# Side-chain changes in a nanobody modelled against an ArsR-type protein

The target was a bacterial HTH arsR-type domain-containing protein, possibly represented by a single domain.

Target sequence: MQMAHNGTMSPEALILVAARFKVLAEPTRLQILQLLRNGEASVNELTEAVASTQPNVSKHLRVLQEADLVARRQDGNNVFYSIADKTVFKLCDVVCGSLKNKFEEQAAIFA

The site comprised helical residues Gln34 to Arg37, Glu45, Leu46, Glu48 and Ala49, loop residues Asn38, Glu40 and Ala41, and strand residues Asp75 and Asn78. The binder was a 113-residue nanobody (VHH).

Starting binder sequence: DVQLQASGGGSVQAGGSLRLSCVASQNITTFESMGWYRQVPGSQRERVALIKGDSTEYAGSVEGRFTISRDNAKNSIYLQMNNLKPEDSAVYYCRALFGAFYWGQGTQVTVSS

Predicted complex (target, then binder):
């Protein structure tokens, strides 16, 4: 698959990139990724930290796993998740930095 | 980021007491929660005690014997462990929740019969 030619993305790359952004376009999934940044956590731990129901958190974890952003590990009766693709945080950092600069510019107008 | 340092482990005879301390590198009043976990080699880490706002929670196996407390001025939490049993032997870790989970280095507790 060719991802880019002459500085433009192929039609196939556009589909794949858009699909990645759709997975990330959910505050709960972003929160789950942030919680896992420093190591694995169990579904119970994630559910408590997200302040949501376990079925809802499990649904989001499945979406993240199918996108290869998290990895699942079963240990007896407990299921653990960890980050499978750390580059997601580079993308999030860029977006957060851009938003921060925009809000600081707007705030400076009213100082 | 958040750095946590646990201390106070050691060896005691069954029935004895120990007090663990965990010092954070920043103001712990901003943390969503803090807690103590323990791990026996070959087993998974289990939660022992949690402090969240004004609430505390304990594992059933330690309730009535262990007490978690907080000293905001020293950026610290503590675990007072009374009436220790051999099954309490483990490496104890402190954890903070501040947007993500942060773990301290472990401190060994050994309870001999």
């Amino acid at each position: 698959m060719q991802m880019a030619h002459n500085g433009t993305m192929s039609p196939e790359a556009l589909i794949l990139v858009a699909a990645r952004f759709k997975v990330l376009a959910e505050p709960t999934r972003l929160q789950i990724l942030q919680l896992l940044r420093n190591g694995e956590a169990s579904v119970n731990e994630l559910t408590e930290a997200v302040a949501s129901t376990q079925p809802n958190v499990s649904k989001h974890l499945r979406v993240l796993q199918e996108a290869d952003l998290v990895a699942r590990r079963q240990d007896g009766n407990n299921v653990f998740y960890s980050i499978a693709d750390k580059t997601v945080f580079k993308l999030c950092d860029v977006v957060c930095g851009s938003l921060k600069n925009k809000f600081e510019e707007q705030a400076a107008i009213f100082a | 980021d958040v750095q946590l340092q646990a201390s106070g482990g050691g060896s005691v005879q069954a029935g004895g007491s120990l007090r663990l301390s965990c010092v954070a590198s920043q103001n712990i009043t901003t943390f969503e929660s803090m807690g103590w976990y323990r791990q026996v080699p070959g087993s998974q880490r289990e939660r022992v005690a949690l402090i969240k706002g004004d609430s505390t929670e304990y594992a059933g196996s330690v309730e009535g014997r262990f007490t978690i407390s907080r000293d905001n001025a020293k950026n610290s939490i503590y675990l007072q462990m009374n009436n220790l049993k051999p099954e309490d032997s483990a490496v104890y870790y402190c954890r903070a929740l501040f947007g993500a989970f942060y773990w301290g280095q472990g401190t060994q507790v050994t309870v001999s019969s």

Numbering is sequential along each chain, not an antibody scheme. All structures and effects are computational, each verdict coming from a prediction rather than an assay. Every change was made in the binder, on the best design so far, and judged against that design.

## 1. Ala100→Phe

Ala100, in CDR3, rested against target Leu35. With Phe there, the binder ended up with worse predicted binding. No reliable placement emerged, possibly because the ring was too bulky for a spot that suited a methyl group.

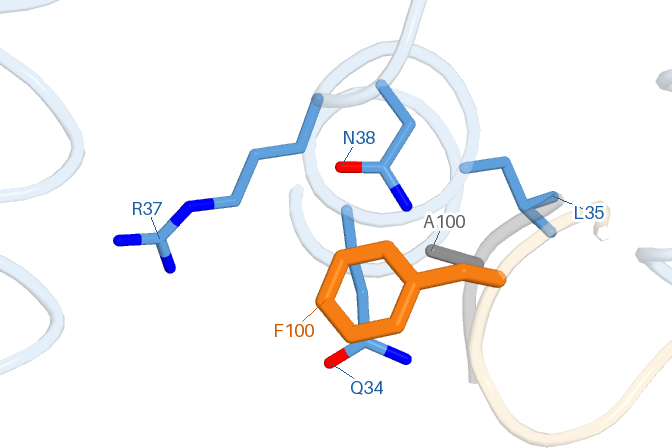
Ala100→Phe near target Gln34, Leu35, Arg37 and Asn38, with the old side chain gray, the new one orange and target residues blue. The close-ups each come from a single predicted structure, whose polar contacts are dashed; only those that persist from model to model count as bonds in the text.

## 2. Gly99→Asp and Phe101→Tyr

In CDR3, the Gly99 backbone hydrogen-bonded to target Gln34. Phe101 lay against target Leu35, Ala41 and Glu45, its backbone bonding to Asn38. Predicted affinity went down, and the binding position became uncertain. Either an added negative charge near an acidic site or the new hydroxyl could have been responsible.

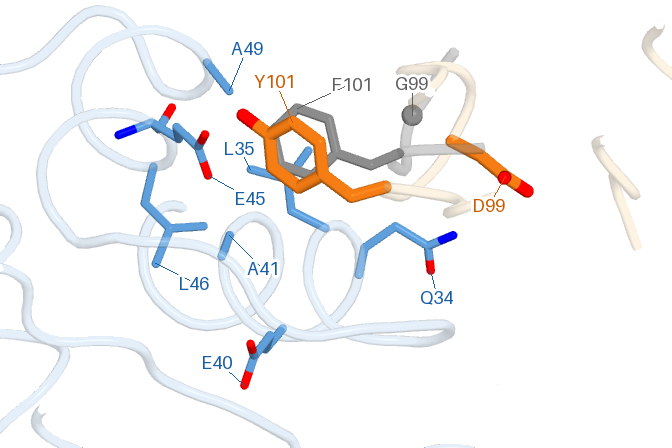
Gly99→Asp and Phe101→Tyr with target Gln34, Leu35, Ala41 and Glu45.

## 3. Lys52→Arg and Tyr102→Asn

Lys52, in CDR2, had no steady target contact, while Tyr102, in CDR3, leaned on target Asn38. The computed effect on binding was detrimental. The complex was too uncertain to assign contacts or to separate the changes.

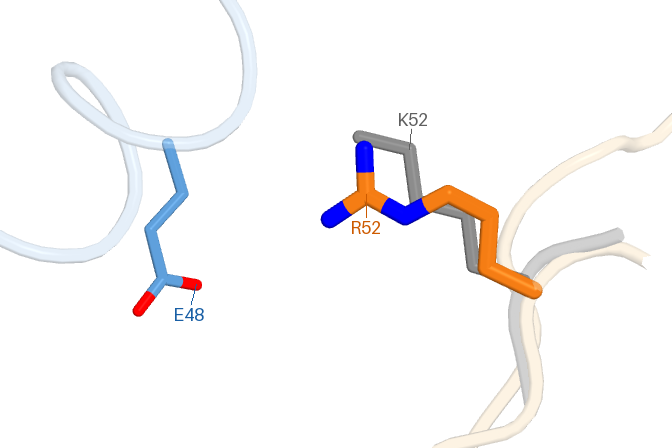
Lys52→Arg near target Glu48, laid onto the earlier design's pose.

## 4. Gly99→Arg and Tyr102→Asn

These changes replaced the residues meeting target Gln34 and Asn38, respectively. Predicted binding held, and the starting design was retained. Arg99 lay against Gln34 and Asn102 hydrogen-bonded to Asn38, apparently an even trade. Asn102 was thus tolerable here, which cast suspicion on Arg52 in design 3, although Arg99 may have compensated.

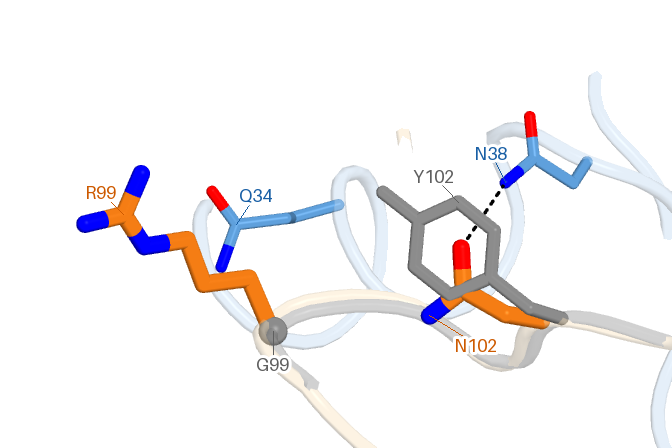
Gly99→Arg and Tyr102→Asn with target Gln34 and Asn38.

## 5. Phe101→Tyr

This change alone added a hydroxyl to the ring contacting target Leu35, Ala41 and Glu45. The binder was predicted to bind worse and had no dependable placement. The largely nonpolar patch probably lacked room or a partner for the hydroxyl, which could also account for design 2.

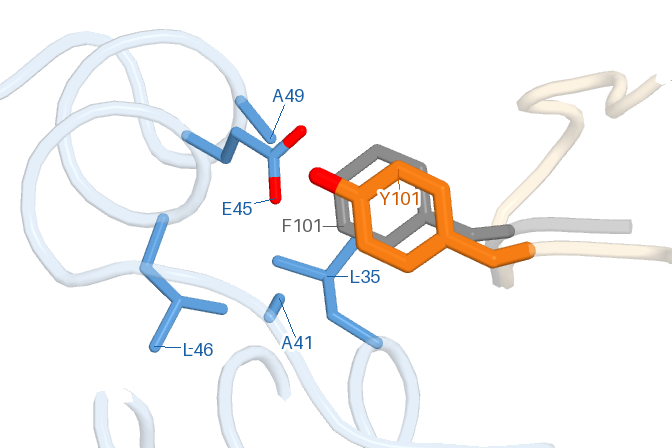
Phe101→Tyr among target Leu35, Ala41, Glu45, Leu46 and Ala49.

## 6. Lys52→Tyr and Tyr102→Ser

Lys52 had no lasting target partner, and Tyr102 touched target Asn38. Modelled affinity fell, with no well-defined complex. Losing a positive charge near target Glu48 or losing the ring at Asn38 might have mattered.

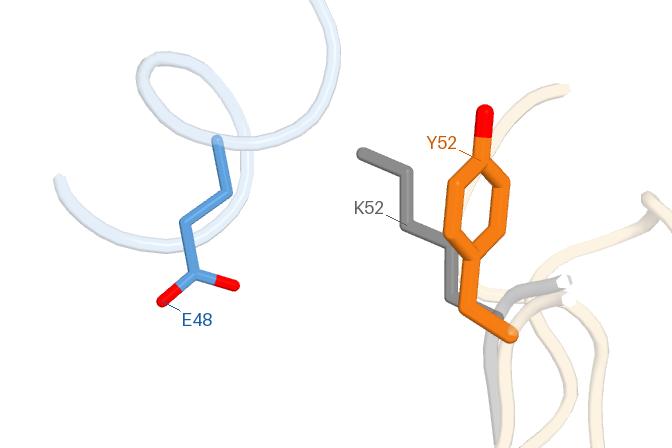
Lys52→Tyr near target Glu48, laid onto the earlier design's pose.

## 7. Gly99→Tyr and Phe101→Ile

Gly99 supplied the backbone bond to target Gln34, and Phe101 covered target Leu35, Ala41 and Glu45. The predicted effect was unfavorable, and the binder's position was unresolved. Branched Ile may have fitted less well than a flat ring, or Tyr99 may have strained the loop.

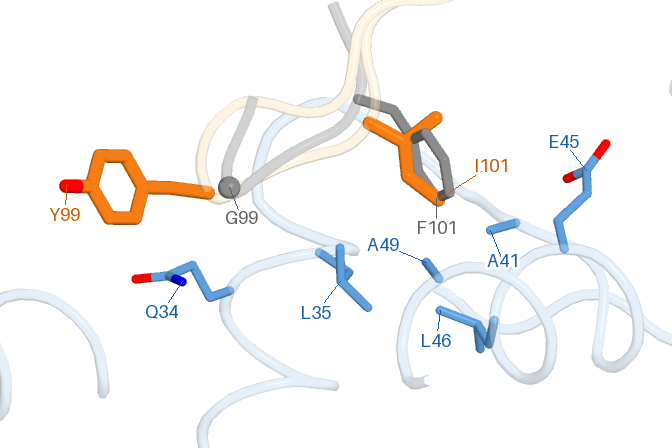
Gly99→Tyr and Phe101→Ile with target Gln34, Leu35, Ala41 and Glu45.

## 8. Arg95→Lys and Tyr102→Val

Arg95, in CDR3, formed a salt bridge with target Glu45, and Tyr102 touched target Asn38. Predicted binding worsened, leaving no trustworthy contacts. Lys kept the charge but lacked arginine's reach and branched hydrogen-bonding head, a plausible cost that could not be separated from that of Val102.

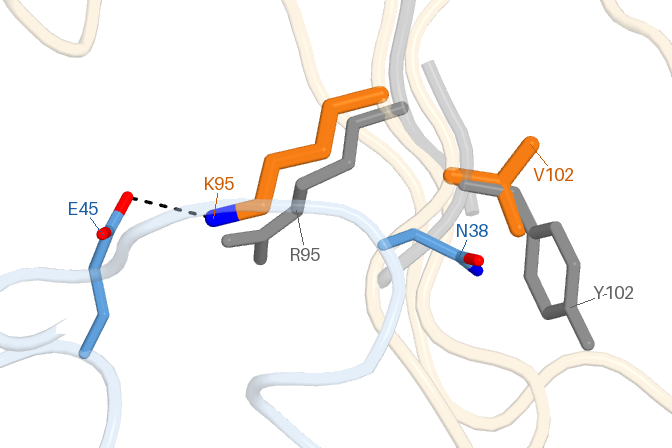
Arg95→Lys and Tyr102→Val with target Glu45 and Asn38.

## 9. Leu97→Pro and Phe101→Tyr

Leu97, in CDR3, touched target Ala49, and Phe101 lay on target Leu35, Ala41 and Glu45. The binder ended up weaker in the prediction, without a settled position. Proline may have distorted the loop, but Tyr101 had already been unfavorable alone.

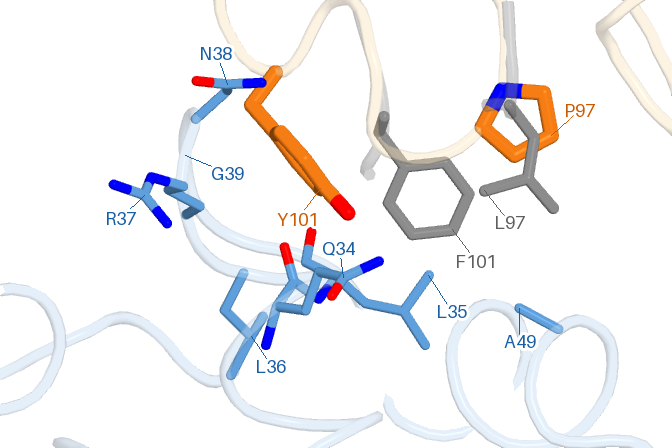
Leu97→Pro and Phe101→Tyr near target Leu35 to Asn38 and Ala49, laid onto the earlier design's pose.

## 10. Tyr102→His

Tyr102 rested on target Asn38. Expected affinity dropped with His, and no reliable complex formed. The contacts did not explain this, and design 4 argued against a strict need for a large ring.

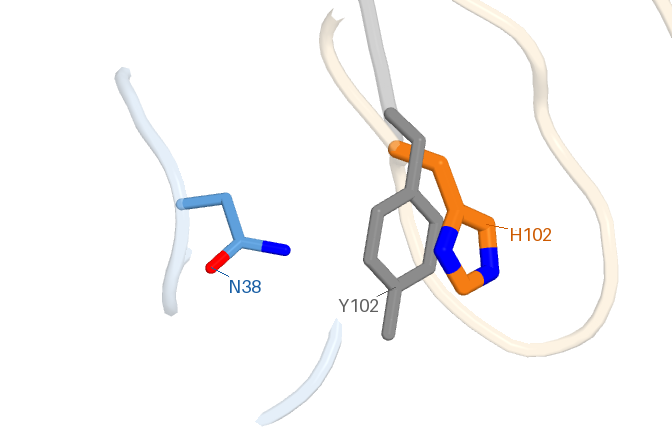
Tyr102→His beside target Asn38.

## 11. Phe101→Arg

Phe101 contacted target Glu45 as well as the nonpolar Leu35 and Ala41. The modelled effect of Arg was detrimental, and its placement was uncertain. Despite the neighboring acid, this position seemed to need a hydrophobic ring more than a complementary charge.

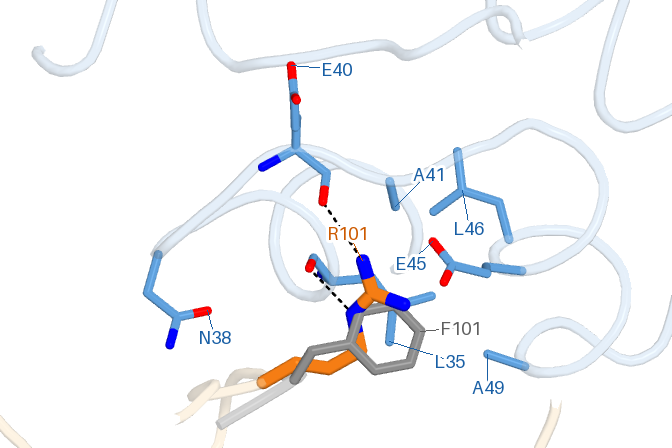
Phe101→Arg among target Leu35, Glu40, Ala41, Glu45 and Leu46.

## 12. Glu32→Ser and Ser33→Trp

Neither of these CDR1 residues had a steady target contact. Predicted binding improved, and this became the best design so far. The new residues made no steady contact either, and the Gly99 bond to target Gln34 was lost, so contacts did not explain the gain. Removing a negative charge from a binder facing an acidic site may have helped.

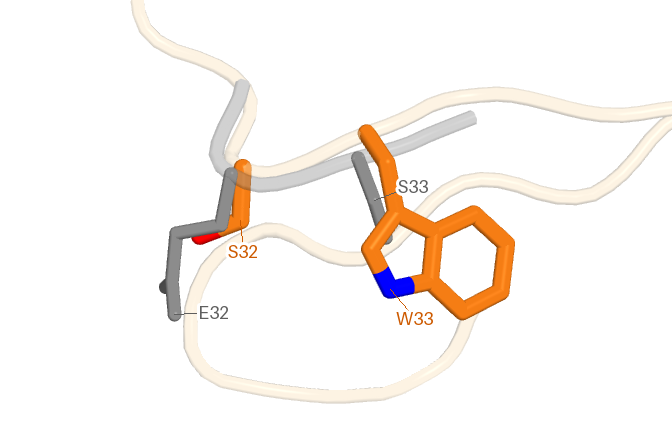
Glu32→Ser and Ser33→Trp, with no target residue close enough to draw.

## 13. Leu97→Ile and Phe101→Tyr

Leu97 now only grazed target Leu35 and Ala49, while Phe101 still lay on target Leu35, Ala41 and Glu45. The binder was predicted to bind far worse and could not be placed reliably. Given design 5, Tyr101 was the likelier cause, though Ile97 may have contributed.

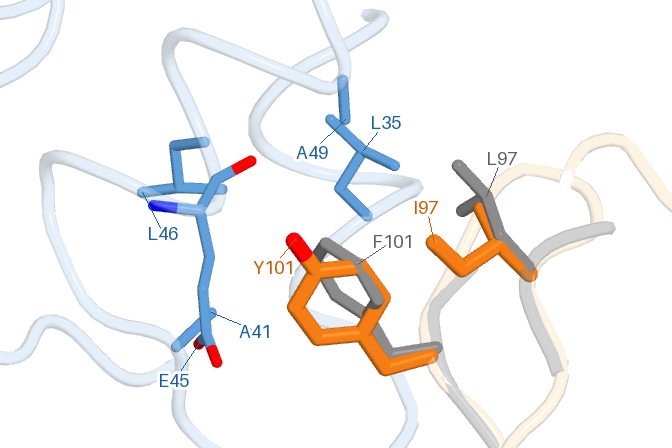
Leu97→Ile and Phe101→Tyr near target Leu35, Ala41, Glu45 and Ala49, laid onto the earlier design's pose.

## 14. Thr29→Ser

Thr29, in CDR1, had no persistent target contact. Computed affinity rose, and Ser29 was carried forward. It made no steady contact itself, but binder Trp33 now lay against target Glu45 and hydrogen-bonded to Glu48, while binder framework Tyr37 bonded to Glu45. Removing the methyl group may have let CDR1 settle closer to the helix.

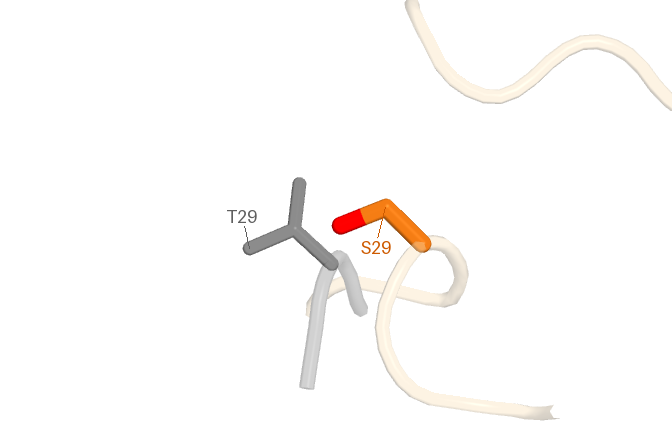
Thr29→Ser, with no target residue close enough to draw.

## 15. Thr56→Ile

Thr56, in CDR2, lacked a steady target partner. The predicted effect was neutral, and the change was not kept. Ile56 also made no lasting contact, consistent with a position outside the interface.

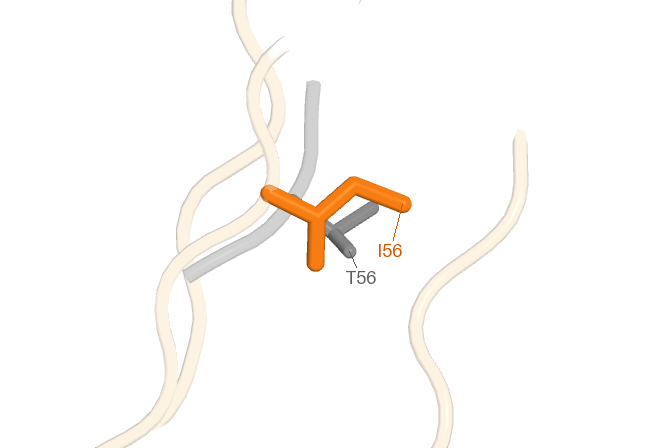
Thr56→Ile, with no target residue close enough to draw.

## 16. Leu97→Phe

Leu97 sat against target Leu35 and Ala49. Modelled binding worsened sharply, and the complex became ill-defined. The larger, rigid ring probably crowded the space between CDR3 and the target.

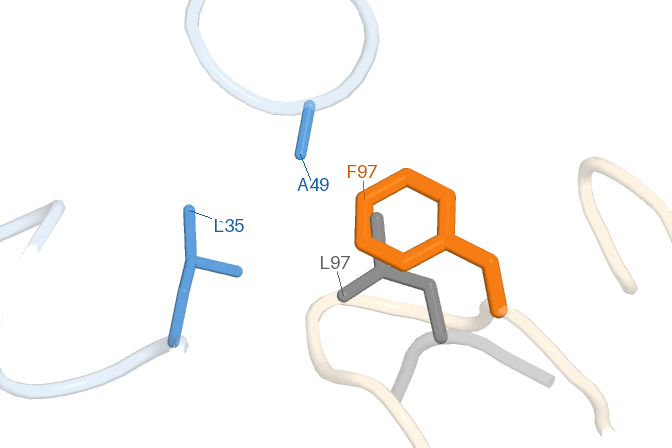
Leu97→Phe beside target Leu35 and Ala49.

## 17. Leu97→Ala and Gly99→Asn

Leu97 contacted target Leu35 and Ala49, and Gly99 brushed target Gln34 and Leu35. The binder ended up with far better predicted binding, and both changes were kept.

Ala97 only skimmed Ala49, and Asn99 remained marginal, so the gains appeared elsewhere. Binder Ser32 now touched target Ala49 and hydrogen-bonded to its backbone, and Trp33 bonded to the backbone of target Glu45. The Trp33 bond to Glu48 and the Tyr102 packing against Asn38 were lost. A smaller residue 97 may have let CDR1 approach, consistent with design 16, but neither change was tested alone.

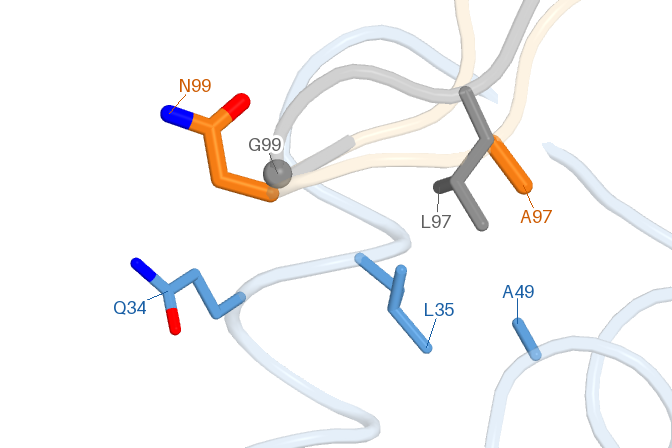
Leu97→Ala and Gly99→Asn with target Gln34, Leu35 and Ala49.

## 18. Phe101→Leu and Tyr102→Lys

Phe101 now nestled among target Leu35, Ala41, Glu45, Leu46 and Ala49, with a backbone-to-backbone bond to Leu35. Tyr102 only grazed target Asn38. Predicted affinity fell steeply, and no credible placement remained. Leu probably underfilled the ring's space, although Lys102 could not be excluded as a cause.

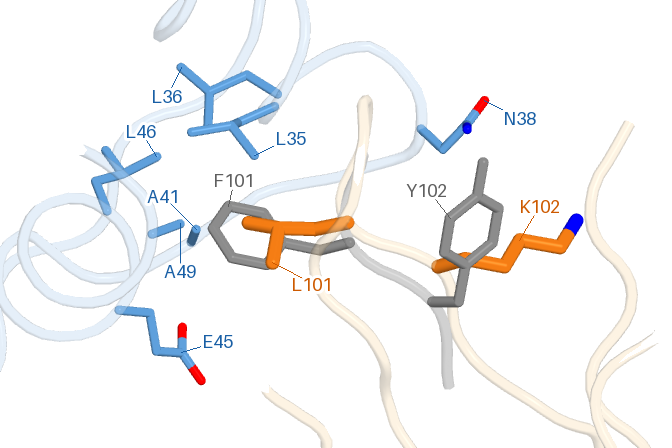
Phe101→Leu and Tyr102→Lys with target Leu35, Asn38, Ala41, Glu45, Leu46 and Ala49.

## 19. Trp33→Ser and Asn99→Gly

Trp33 covered target Glu45, Glu48 and Ala49 and bonded to the Glu45 backbone, while Asn99 brushed target Gln34 and Leu35. The computed effect of reverting both was strongly detrimental.

Ser33 made no steady contact, Gly99 touched the target only lightly, and binder Ser32 and Tyr37 lost their target contacts. New framework contacts (binder Gln44, Arg45 and Arg47 with target Asn78, Glu45 and Glu48, respectively) did not compensate. Losing the indole ring was the likelier cause, though it was not isolated.

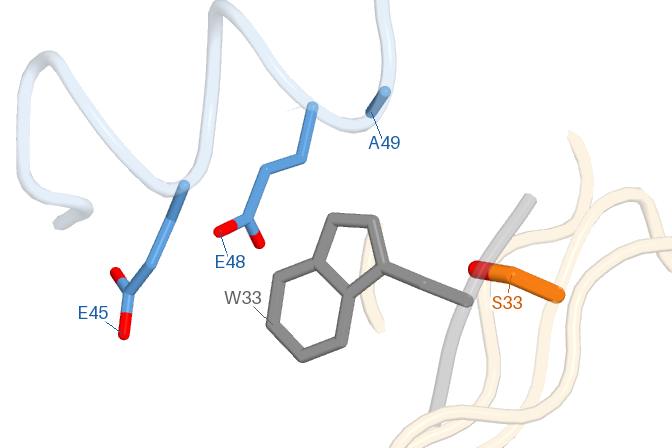
Trp33→Ser beside target Glu45, Glu48 and Ala49.

## What the target wants from a binder

Design 17 was the best overall, carrying Thr29→Ser, Glu32→Ser, Ser33→Trp, Leu97→Ala and Gly99→Asn. Its interface was confidently modelled, and its predicted binding was far better than at the start.

Final binder sequence: DVQLQASGGGSVQAGGSLRLSCVASQNISTFSWMGWYRQVPGSQRERVALIKGDSTEYAGSVEGRFTISRDNAKNSIYLQMNNLKPEDSAVYYCRAAFNAFYWGQGTQVTVSS

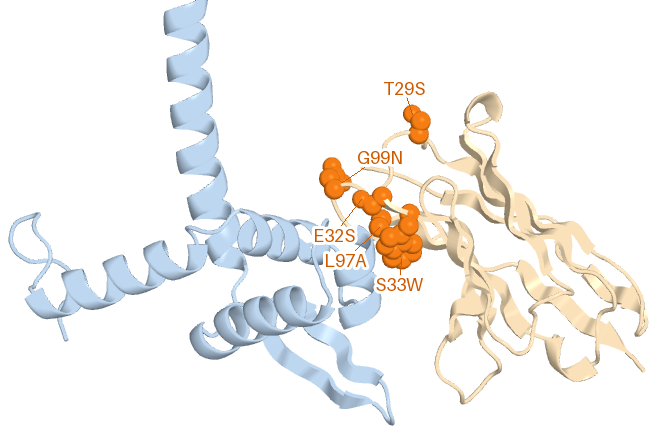
The final complex, with the target pale blue, the binder pale orange and side chains that differ from the start as orange spheres.

The predictions favored two aromatic anchors: binder Phe101 in the largely nonpolar patch around target Leu35, Ala41 and Leu46, and Trp33 along target Glu45, Glu48 and Ala49. Small binder residues accompanied them, with Ser32 and Ala97 at Ala49, Ala100 at Leu35 and Arg37, and Ser29 apparently acting indirectly.

The target's acidic residues were met by cations and hydrogen-bond donors. Binder Arg95 paired with Glu45 and bonded to the Glu40 backbone, Tyr37 bonded to Glu45, and Gln44 to Asp75. Binder Arg47 paired with Glu48, and Lys52 bonded to its backbone. Binder Glu57 remained near Glu48, an untested possible repulsion.

The predictions disfavored Phe at binder positions 97 and 100, His at 102, and every design that replaced Phe101, even with Tyr. Designs replacing Trp33, Lys52 or Arg95 also fared worse, though always with a second change. Overall, they favored keeping both rings, leaving room around them and offering donors to the target's acids.